The target is NADPH azoreductase.

Target sequence: MTIKLLGIAGSMRSNSYSFKALEHALKIAKNNYNAEINLFDLRKNRLPIYEPNLNHDHIQTAEKESLQMANTLVKWADAIILTSPDYHGSMSGVLKNFLDYFWKEFSGKTFGYICASHEKGLTVMEQMRTAVRQCYGWSMPYGISTSSDDFDDAGNITNKKTLLRIEMLSRDLVYYGKAIRNQFLTDASNKVKESYSFLTANKD

Starting minibinder sequence: RRRREREEEEEDDDEDRARAERIAQMLLTGGSGSAIDDDLAQLIRRLQEREADDDDDDDDSRRLRQAVFRLMALKDER

The predicted pose of the binder on its target:
């Protein structure tokens, strides 16, 4: 099984540190661990604010296209990296808005977290984990905090500890994400009534 | 661009077109939703790579975008 890894960039800042760390993580997962990768950048692909009864005839074409793309990529993914700056001890509004569109689509998938914060980002990542857990997603037991101190003026990651932790996350998402995904899909295919996959995977 | 790079780009464009045609065929014949999602995700990646290149704002990139979103709309109707 080739793991399909999707990165969500939750910063509206061009060339943000969380975005650069995400790009690096995806590149490692592809080049070193044979993952298929995609990146969905919320700065470039603006989503309408979530509404339970959103009228698609009344949203902008670009927003409709962004939502179609997000739906396709989330369904495609086996594992997802959520990234965000630290905004007041919480995730960005655009990332939370992205999360509001999904629930069963996260079920049986494994999530990694990267936060751009000088405050270690623990509160931000716990809020992301809570949202994911409510959607039956699995979380890595750790996340990556990064800040300007990890980068040079050209935007390359230079902190060796940060580089090692990003590789660890990429590797673990591929290996643990594969194990979790395989078990979930097996249970769903066999319609195992004792599994939460019976409640969430249905569909076809 | 060198001749070798042009030939690689033409092969990439042919692969993108073939993938879009496969998706259309699978939608018409009731093919696997998972296989359709895989092919759509590859086209989305290709589209994003083309759009990230400021010099790659040509008719082929615009046509790929139109095809990708038409296919996604057809999938949603199914």
């Amino acid at each position: 099984m080739t793991i399909k890894l999707l990165g969500i960039a939750g910063s509206m800042r061009s060339n943000s540190y969380s975005f650069k760390a995400l790009e690096h993580a995806l590149k490692i997962a592809k080049n070193n661990y044979n993952a298929e990768i995609n990146l969905f950048d919320l700065r470039k692909n603006r989503l309408p604010i979530y509404e339970p009864n959103l009228n698609h005839d009344h949203i902008q074409t670009a927003e409709k296209e962004s939502l179609q793309m997000a739906n396709t990529l989330v369904k495609w993914a086996d594992a997802i990296i959520l990234t965000s700056p630290d905004y007041h001890g919480s995730m960005s509004g655009v990332l939370k808005n992205f999360l509001d569109y999904f629930w069963k689509e996260f079920s049986g998938k494994t999530f990694g977290y990267i936060c751009a914060s000088h405050e270690k980002g623990l509160t931000v990542m716990e809020q992301m984990r809570t949202a994911v857990r409510q959607c039956y997603g699995w979380s890595m037991p750790y996340g990556i905090s990064t800040s300007s101190d990890d980068f040079d003026d050209a935007g390359n990651i230079t902190n060796k500890k940060t580089l090692l932790r990003i590789e660890m996350l990429s590797r673990d998402l591929v290996y643990y994400g594969k194990a979790i995904r395989n078990q979930f899909l097996t249970d769903a295919s066999n319609k195992v009534k004792e599994s939460y996959s019976f409640l969430t995977a249905n569909k076809d | 661009r060198r001749r070798r790079e042009r030939e690689e780009e033409e092969e990439d464009d042919d692969e993108d077109r073939a993938r879009a045609e496969r998706i259309a065929q699978m939608l018409l014949t009731g093919g696997s939703g998972s296989a359709i999602d895989d092919d759509l995700a590859q086209l989305i990646r290709r589209l994003q790579e083309r759009e990230a290149d400021d010099d790659d704002d040509d008719d082929d990139s615009r046509r790929l975008r139109q095809a990708v979103f038409r296919l996604m709309a057809l999938k949603d109707e199914r």

Every structure and binding effect described here was predicted by computation, and none was measured.

The first trial, Asp38Thr + Arg45Glu + Met72Asp + Ala73Pro, greatly reduced predicted binding, and the variant could not be placed reliably on the target. In the starting binder, Asp38 formed a salt bridge with target Lys4, Arg45 hydrogen-bonded to the backbone of target Ile37, and Met72 lay against target Gln68 and Met69. The substitutions removed the salt bridge's negative charge, put a carboxylate in a packing position and introduced a proline into the binder's third helix. Any of these could have done the damage.

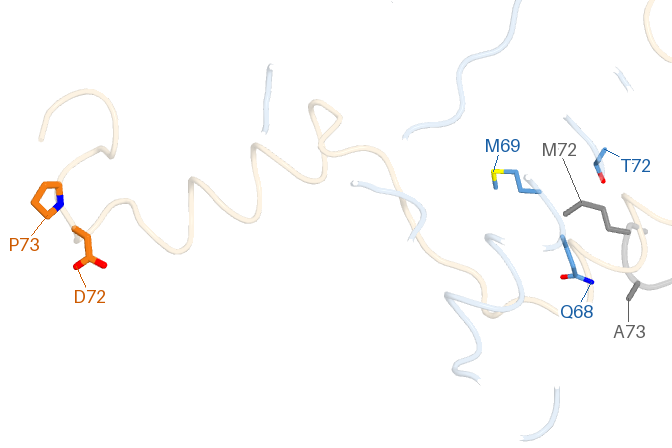
Met72Asp and Ala73Pro, laid onto the earlier design's pose by target Gln68, Met69 and Thr72, with old side chains gray, new ones orange and target residues blue. Here and below, any dashes link polar atoms that lie close in one sampled model; the text goes by what most predictions agree on, which may be fewer bonds.

Asp54Gly improved predicted binding and became the parent sequence. The position lies in a binder loop, and neither residue made a lasting contact with the target. Glycine may have eased the loop's geometry or relieved repulsion in a very acidic stretch, but the contacts offered no explanation.

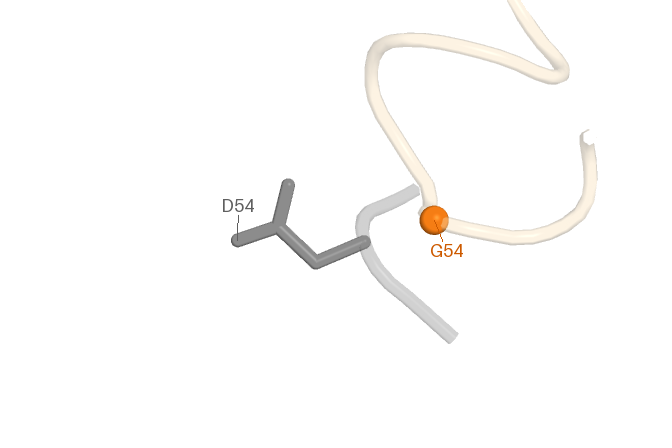
Asp54Gly, with the old binder laid onto the new pose and no target residue near enough to draw.

Arg45Tyr produced a better predicted binder and was carried forward. On the binder's second helix, arginine had donated a hydrogen bond to the backbone of target Ile37. Tyrosine instead rested against Ile37 and hydrogen-bonded to target Lys30, while binder Ala41 regained a backbone hydrogen bond with target Asn38 seen in the starting design. A ring tipped with a hydroxyl probably suits this spot because it can cover a hydrophobic residue and engage a lysine without bringing in another positive charge.

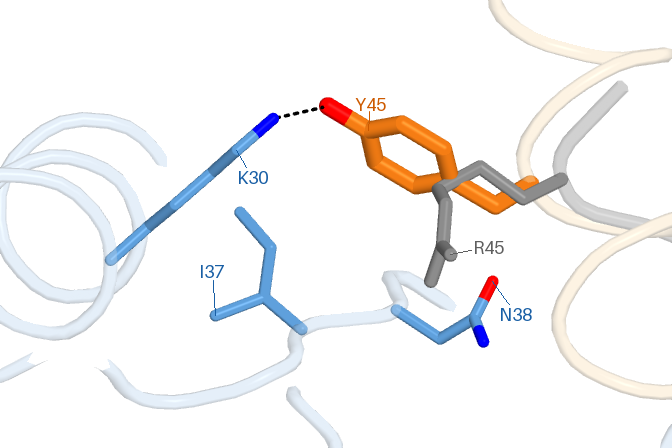
Arg45Tyr with target Lys30, Ile37 and Asn38.

Ala73Arg left predicted binding essentially unchanged and was not kept. Both side chains only grazed target Gln68, suggesting that this position on the third helix has room for a long residue but little to offer it.

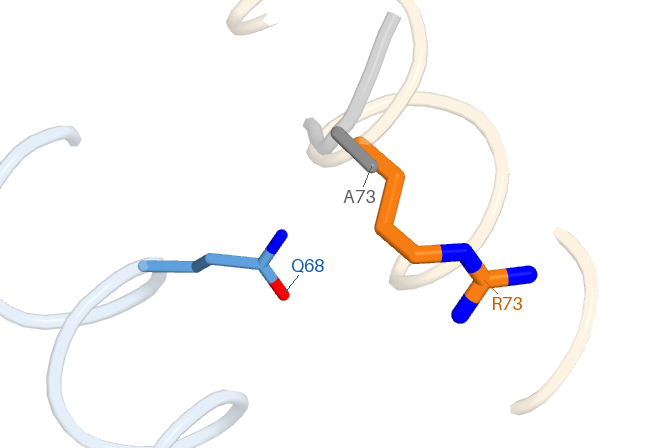
Ala73Arg beside target Gln68.

Met72Leu was also predicted to be neutral. Leucine preserved methionine's packing against target Gln68 and Met69 and reached target Thr72 as well. Binder Asp37 and Lys75 picked up contacts with that threonine while binder Ile44 lost its own, and Tyr45 added a backbone hydrogen bond with target Asn38. The rearrangement brought no clear net benefit, so the parent sequence stood.

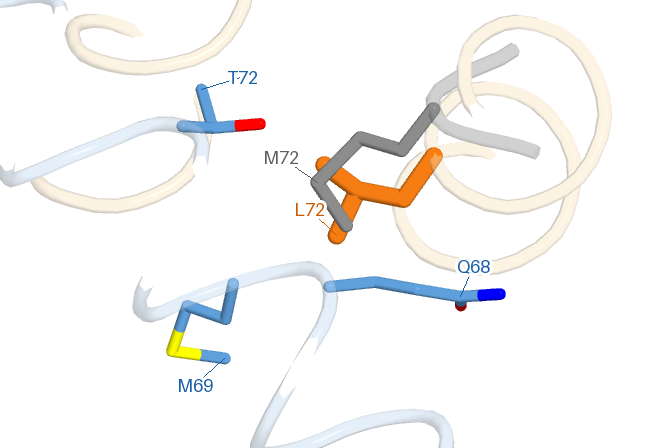
Met72Leu with target Gln68, Met69 and Thr72.

Glu5Thr made no appreciable difference to predicted binding and was set aside. This position in the binder's first helix had no persistent contact with the target before or after.

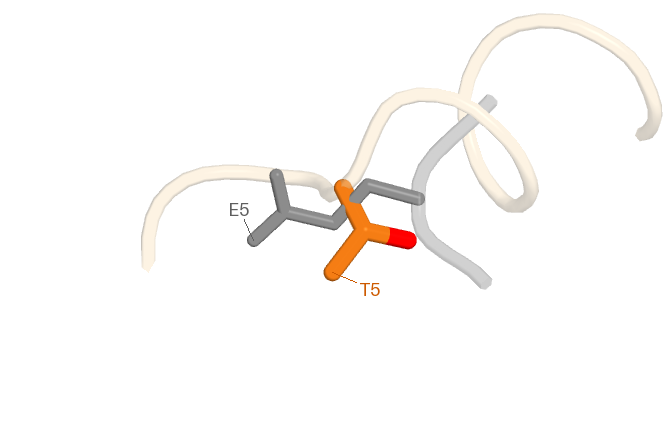
Glu5Thr, with no target residue close enough to show.

Asp13Lys + Gln42Lys + Phe69Met + Met72Leu outperformed the parent sequence in silico and replaced it. Binder Gln42 had lacked a steady partner, whereas Lys42 formed a salt bridge with target Glu36. The methionine at binder position 69 packed against target Glu65 and Met69, as phenylalanine had, and position 13 stayed out of contact. Leu72 again reached target Thr72, accompanied by the same shifts as before, and binder Lys75 no longer sat close to the like-charged target Lys75. Since Met72Leu alone had been neutral, the gain presumably needed at least one other substitution. The new salt bridge is a plausible contributor, but it was never tested separately.

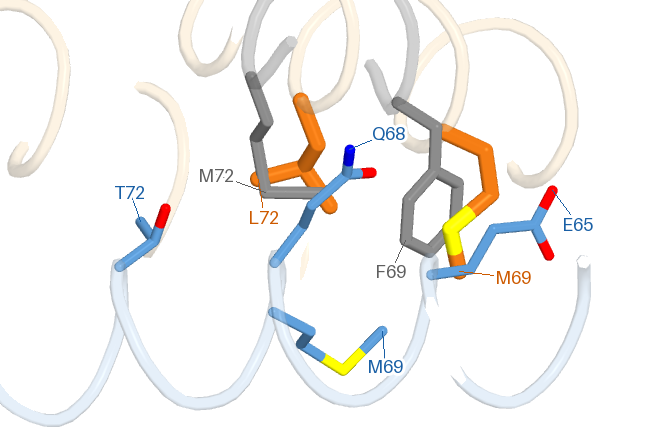
Met72Leu and Phe69Met with target Glu65, Gln68, Met69 and Thr72.

Gln48Glu was predicted to impair binding severely, leaving no dependable model of the complex. Gln48, on the second helix, had hydrogen-bonded to the backbone of target Leu39. Glutamate has nearly the same shape, but it exchanges an amide that can donate hydrogen bonds for a charged group that normally only accepts them. The likely problem was a lost donor, compounded by the cost of taking a charge out of water.

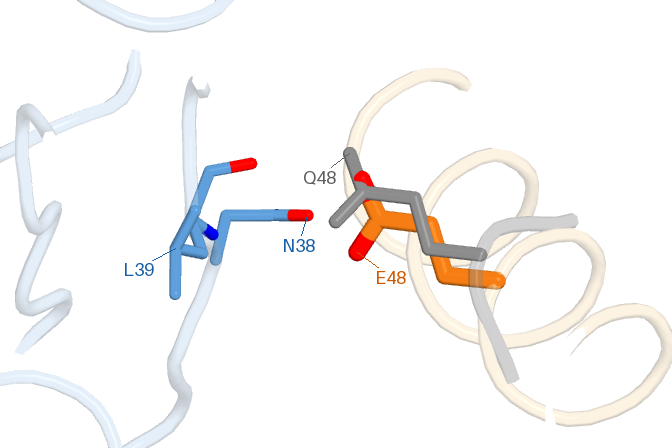
Gln48Glu, laid onto the earlier design's pose near target Asn38 and Leu39.

With Ala73Gly, predicted binding was reduced. Glycine brushed target Gln68 just as alanine had, yet the salt bridge between binder Lys42 and target Glu36 disappeared. Alanine and arginine both favor helices and had performed alike here, so glycine may have acted indirectly by loosening the third helix.

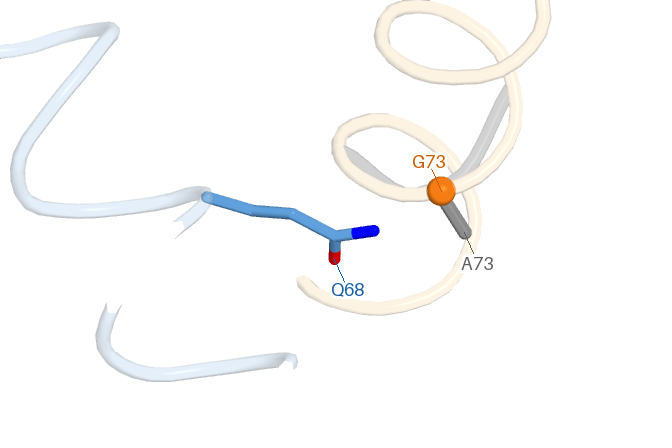
Ala73Gly beside target Gln68.

Tyr45Leu + Met69His + Leu72His + Lys75Tyr gave a far poorer predicted binder, with no well-defined placement on the target. Leucine could not reproduce Tyr45's hydrogen bond to target Lys30. The more polar histidines replaced two side chains that had packed around target Met69, and the hydrogen bond from binder Lys75 to target Thr72 was put at risk too. With both contacting helices altered, no single cause could be identified.

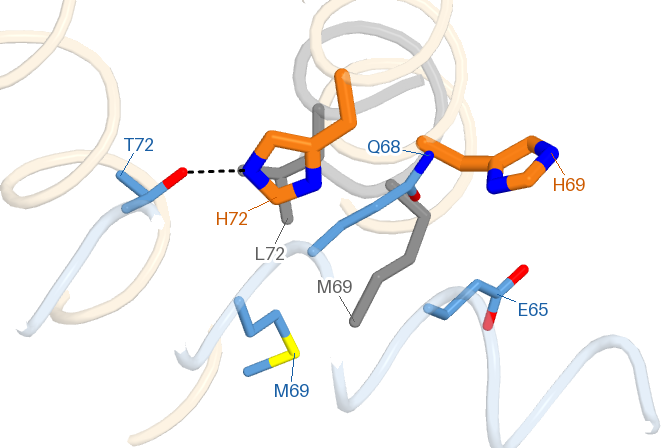
Leu72His and Met69His with target Glu65, Gln68, Met69 and Thr72.

Leu40Ala + Ala41Thr + Ile44Glu + Asp76Phe was predicted to be strongly deleterious, and again no credible binding arrangement emerged. In the parent sequence, Leu40 leaned on target Thr72, Ala41 on target Trp76, and Ile44 on target Met69 and Leu73, while Asp76 packed against and hydrogen-bonded to target Gln68. Putting a glutamate against two hydrophobic residues looks especially costly. However, shortening Leu40, crowding position 41 or losing the aspartate's hydrogen bond could also have mattered.

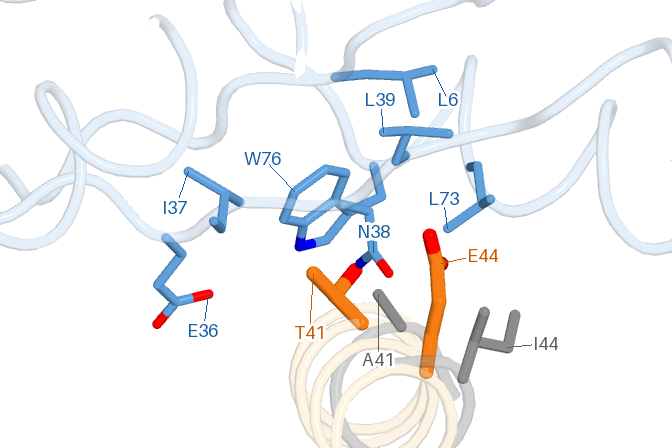
Ile44Glu and Ala41Thr, laid onto the earlier design's pose among target Leu6, Glu36, Ile37, Asn38, Leu39, Leu73 and Trp76.

After Glu77Ala, predicted binding stayed about level, and the parent sequence was retained. Neither residue, near the end of the binder's third helix, engaged the target consistently.

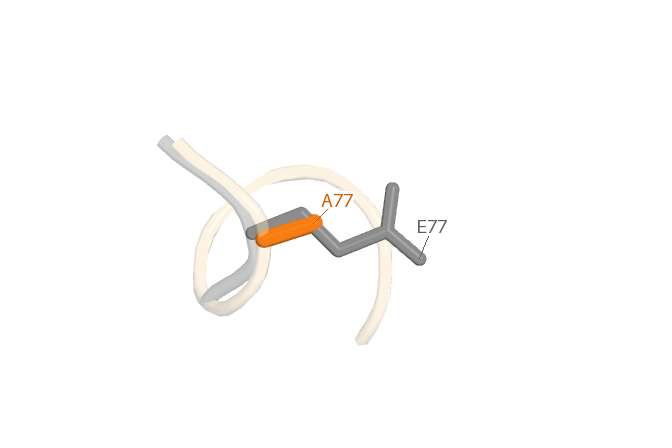
Glu77Ala, with no target residue within drawing range.

Asp37Leu underperformed in silico. Aspartate had packed against target Thr72, and leucine extended that contact to target Lys75. Other contacts appeared, including a salt bridge from binder Arg65 to target Glu65. In exchange, the binder lost the hydrogen bond from its Lys75 to target Thr72, the backbone hydrogen bond between Tyr45 and target Asn38, and Asp76's packing on target Gln68. The added packing apparently did not make up for these losses, and an acidic residue may be a better neighbor for the target's lysine.

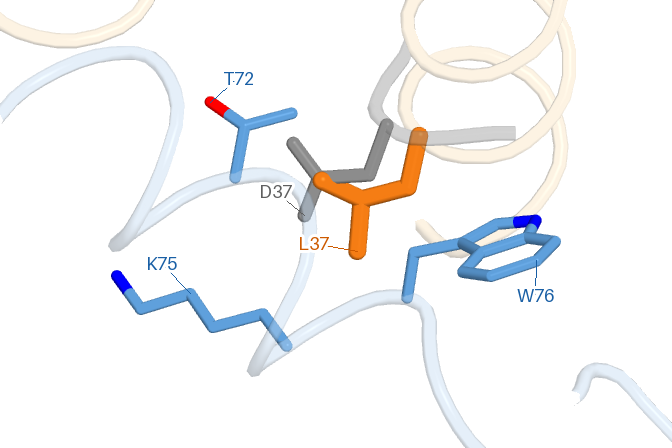
Asp37Leu with target Thr72, Lys75 and Trp76.

Predicted binding fell sharply with Asp38Leu + Tyr45Glu + Leu72Phe + Asp76Arg, and the variant's position on the target became uncertain. Leucine could not maintain the salt bridge to target Lys4, and glutamate lacked the ring that had covered target Ile37. On the third helix, bulkier residues replaced both Leu72 and Asp76 beside target Gln68. Lost charge pairing, lost packing and crowding were all possible causes.

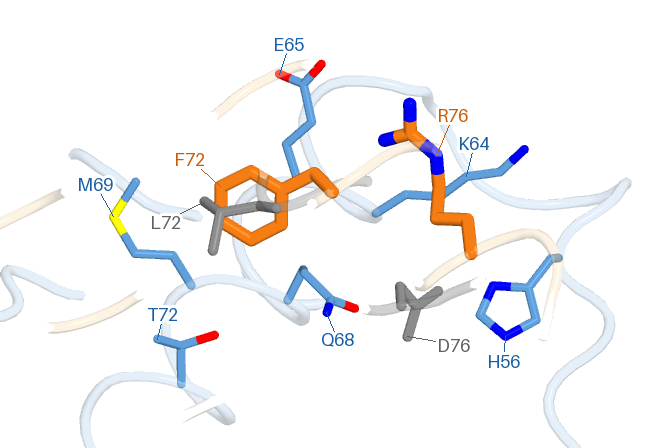
Leu72Phe and Asp76Arg with target His56, Lys64, Glu65, Gln68, Met69 and Thr72.

Leu40Ala, this time alone, made a poorer predicted binder. Alanine scarcely reached target Thr72, which leucine had packed against. Binder Asp37 and Leu72 also lost touch with that threonine, and Leu72 came away from target Met69. New contacts from the third helix to target Glu65 and Gln68 did not compensate. Leu40's bulk therefore seems to help seat its neighbors as well as providing a contact itself.

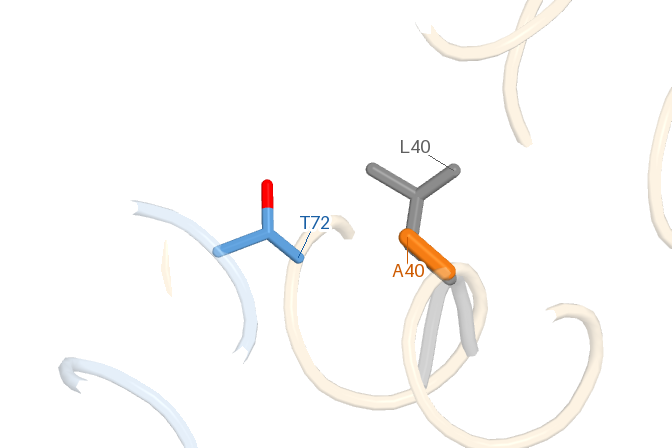
Leu40Ala beside target Thr72.

Ile44Val caused a large drop in predicted binding. Valine, just one carbon smaller, still packed against target Met69 and Leu73. Elsewhere, binder Lys42 lost its salt bridge to target Glu36, and binder Lys75 lost its hydrogen bond to target Thr72 and moved near target Lys75. Isoleucine may fill this hydrophobic site in a way that keeps the surrounding polar groups aligned, although the local contacts alone did not account for the size of the effect.

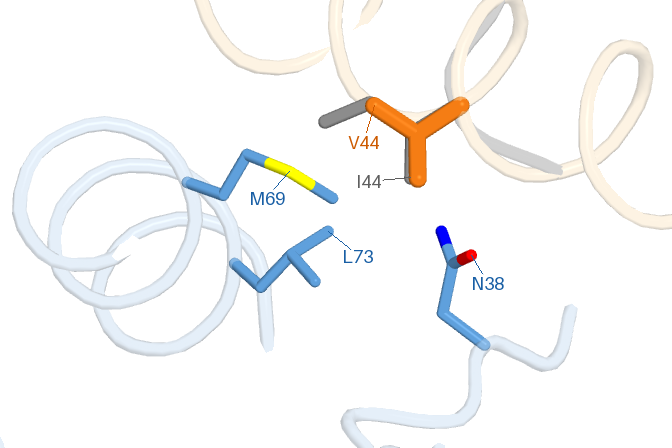
Ile44Val with target Asn38, Met69 and Leu73.

Tyr45His was predicted to be deleterious. Histidine kept the packing against target Ile37 and the backbone hydrogen bond with target Asn38, but the hydrogen bond to target Lys30 was gone. Together with the earlier gain over arginine, this suggests that tyrosine's value lies in both its ring and the reach of its hydroxyl.

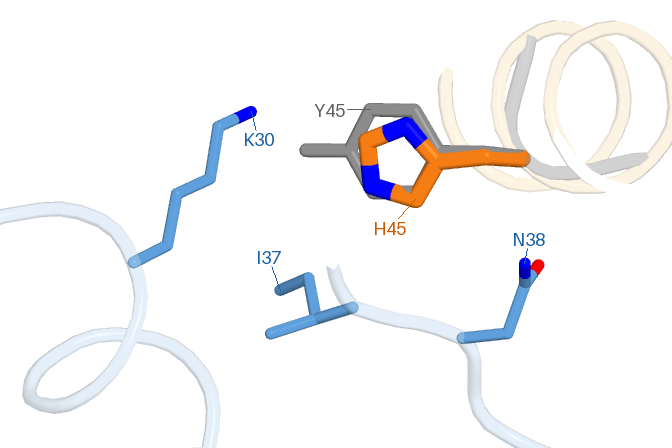
Tyr45His with target Lys30, Ile37 and Asn38.

Asp38Ser + Lys42Arg + Leu72Ile + Lys75Phe underperformed by a wide margin in silico. Ser38 hydrogen-bonded to target Glu36 in place of the salt bridge to target Lys4, and Arg42, despite its positive charge, found no steady partner. Ile72 retained target Gln68 and Met69 but missed target Thr72, while Phe75 made no lasting contact. Binder Tyr45 also lost its bond to target Lys30, and binder Ile44 shifted from target Met69 to Thr72. Losing both salt bridges probably hurt, though the effects could not be separated.

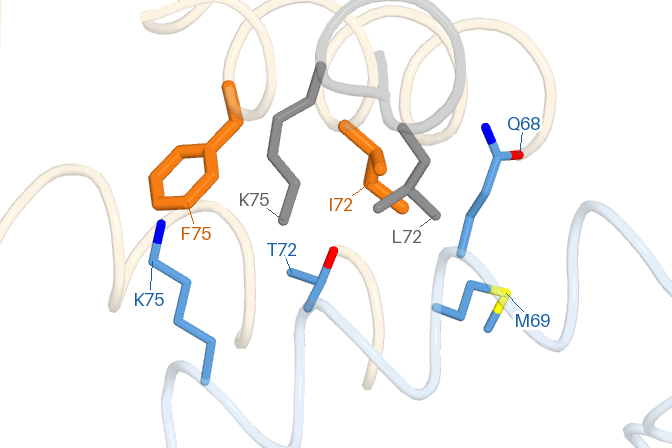
Leu72Ile and Lys75Phe with target Gln68, Met69, Thr72 and Lys75.

The best design was the parent sequence established in the seventh trial, carrying Asp13Lys + Gln42Lys + Arg45Tyr + Asp54Gly + Phe69Met + Met72Leu. It was a far better predicted binder than the starting design, with a confidently modelled interface.

Its sequence: RRRREREEEEEDKDEDRARAERIAQMLLTGGSGSAIDDDLAKLIYRLQEREADGDDDDDDSRRLRQAVMRLLALKDER

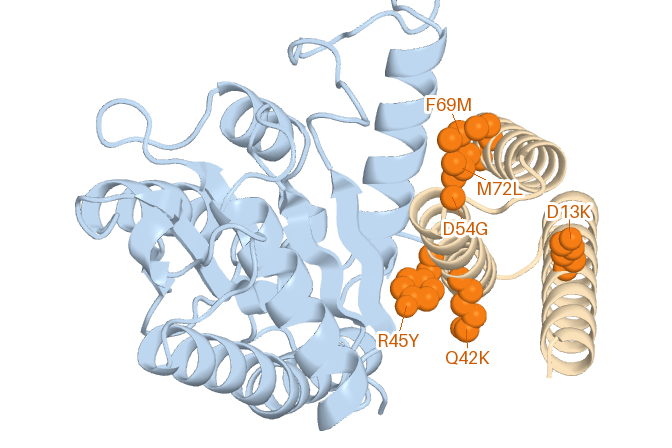
The whole final complex, with the target pale blue, the binder pale orange and side chains that differ from the start as orange spheres.

For this target, the predictions favor a hydrophobic center with well-matched polar contacts around it, built mainly on the binder's second helix. Position 44 is best served by isoleucine against target Met69 and Leu73, and position 40 by a residue of leucine's bulk against target Thr72. Position 48 calls for a neutral amide at the backbone of target Leu39, and position 45 for tyrosine spanning target Ile37 and Lys30. Aspartate is preferred to leucine at 37. Binder Asp38 and Lys42 supply complementary charges to target Lys4 and Glu36, and the small Ala41 fits against target Trp76, though these were changed only in combinations.

On the third helix, the favored design has hydrophobic residues at 69 and 72 around target Met69, with methionine and leucine about equivalent at 72. Binder Lys75 and Asp76 add hydrogen bonds to target Thr72 and Gln68. Away from the interface, glycine is favored over aspartate at loop position 54, while positions 5 and 77 tolerated the changes tried.

The predictions argue against shrinking positions 40 or 44, charging position 48, shortening the side chain at 45 or putting glycine at helical position 73. They also discourage replacing several established contacts at once. Even conservative substitutions deserve caution here, since glutamine to glutamate and isoleucine to valine each brought a large loss of predicted binding.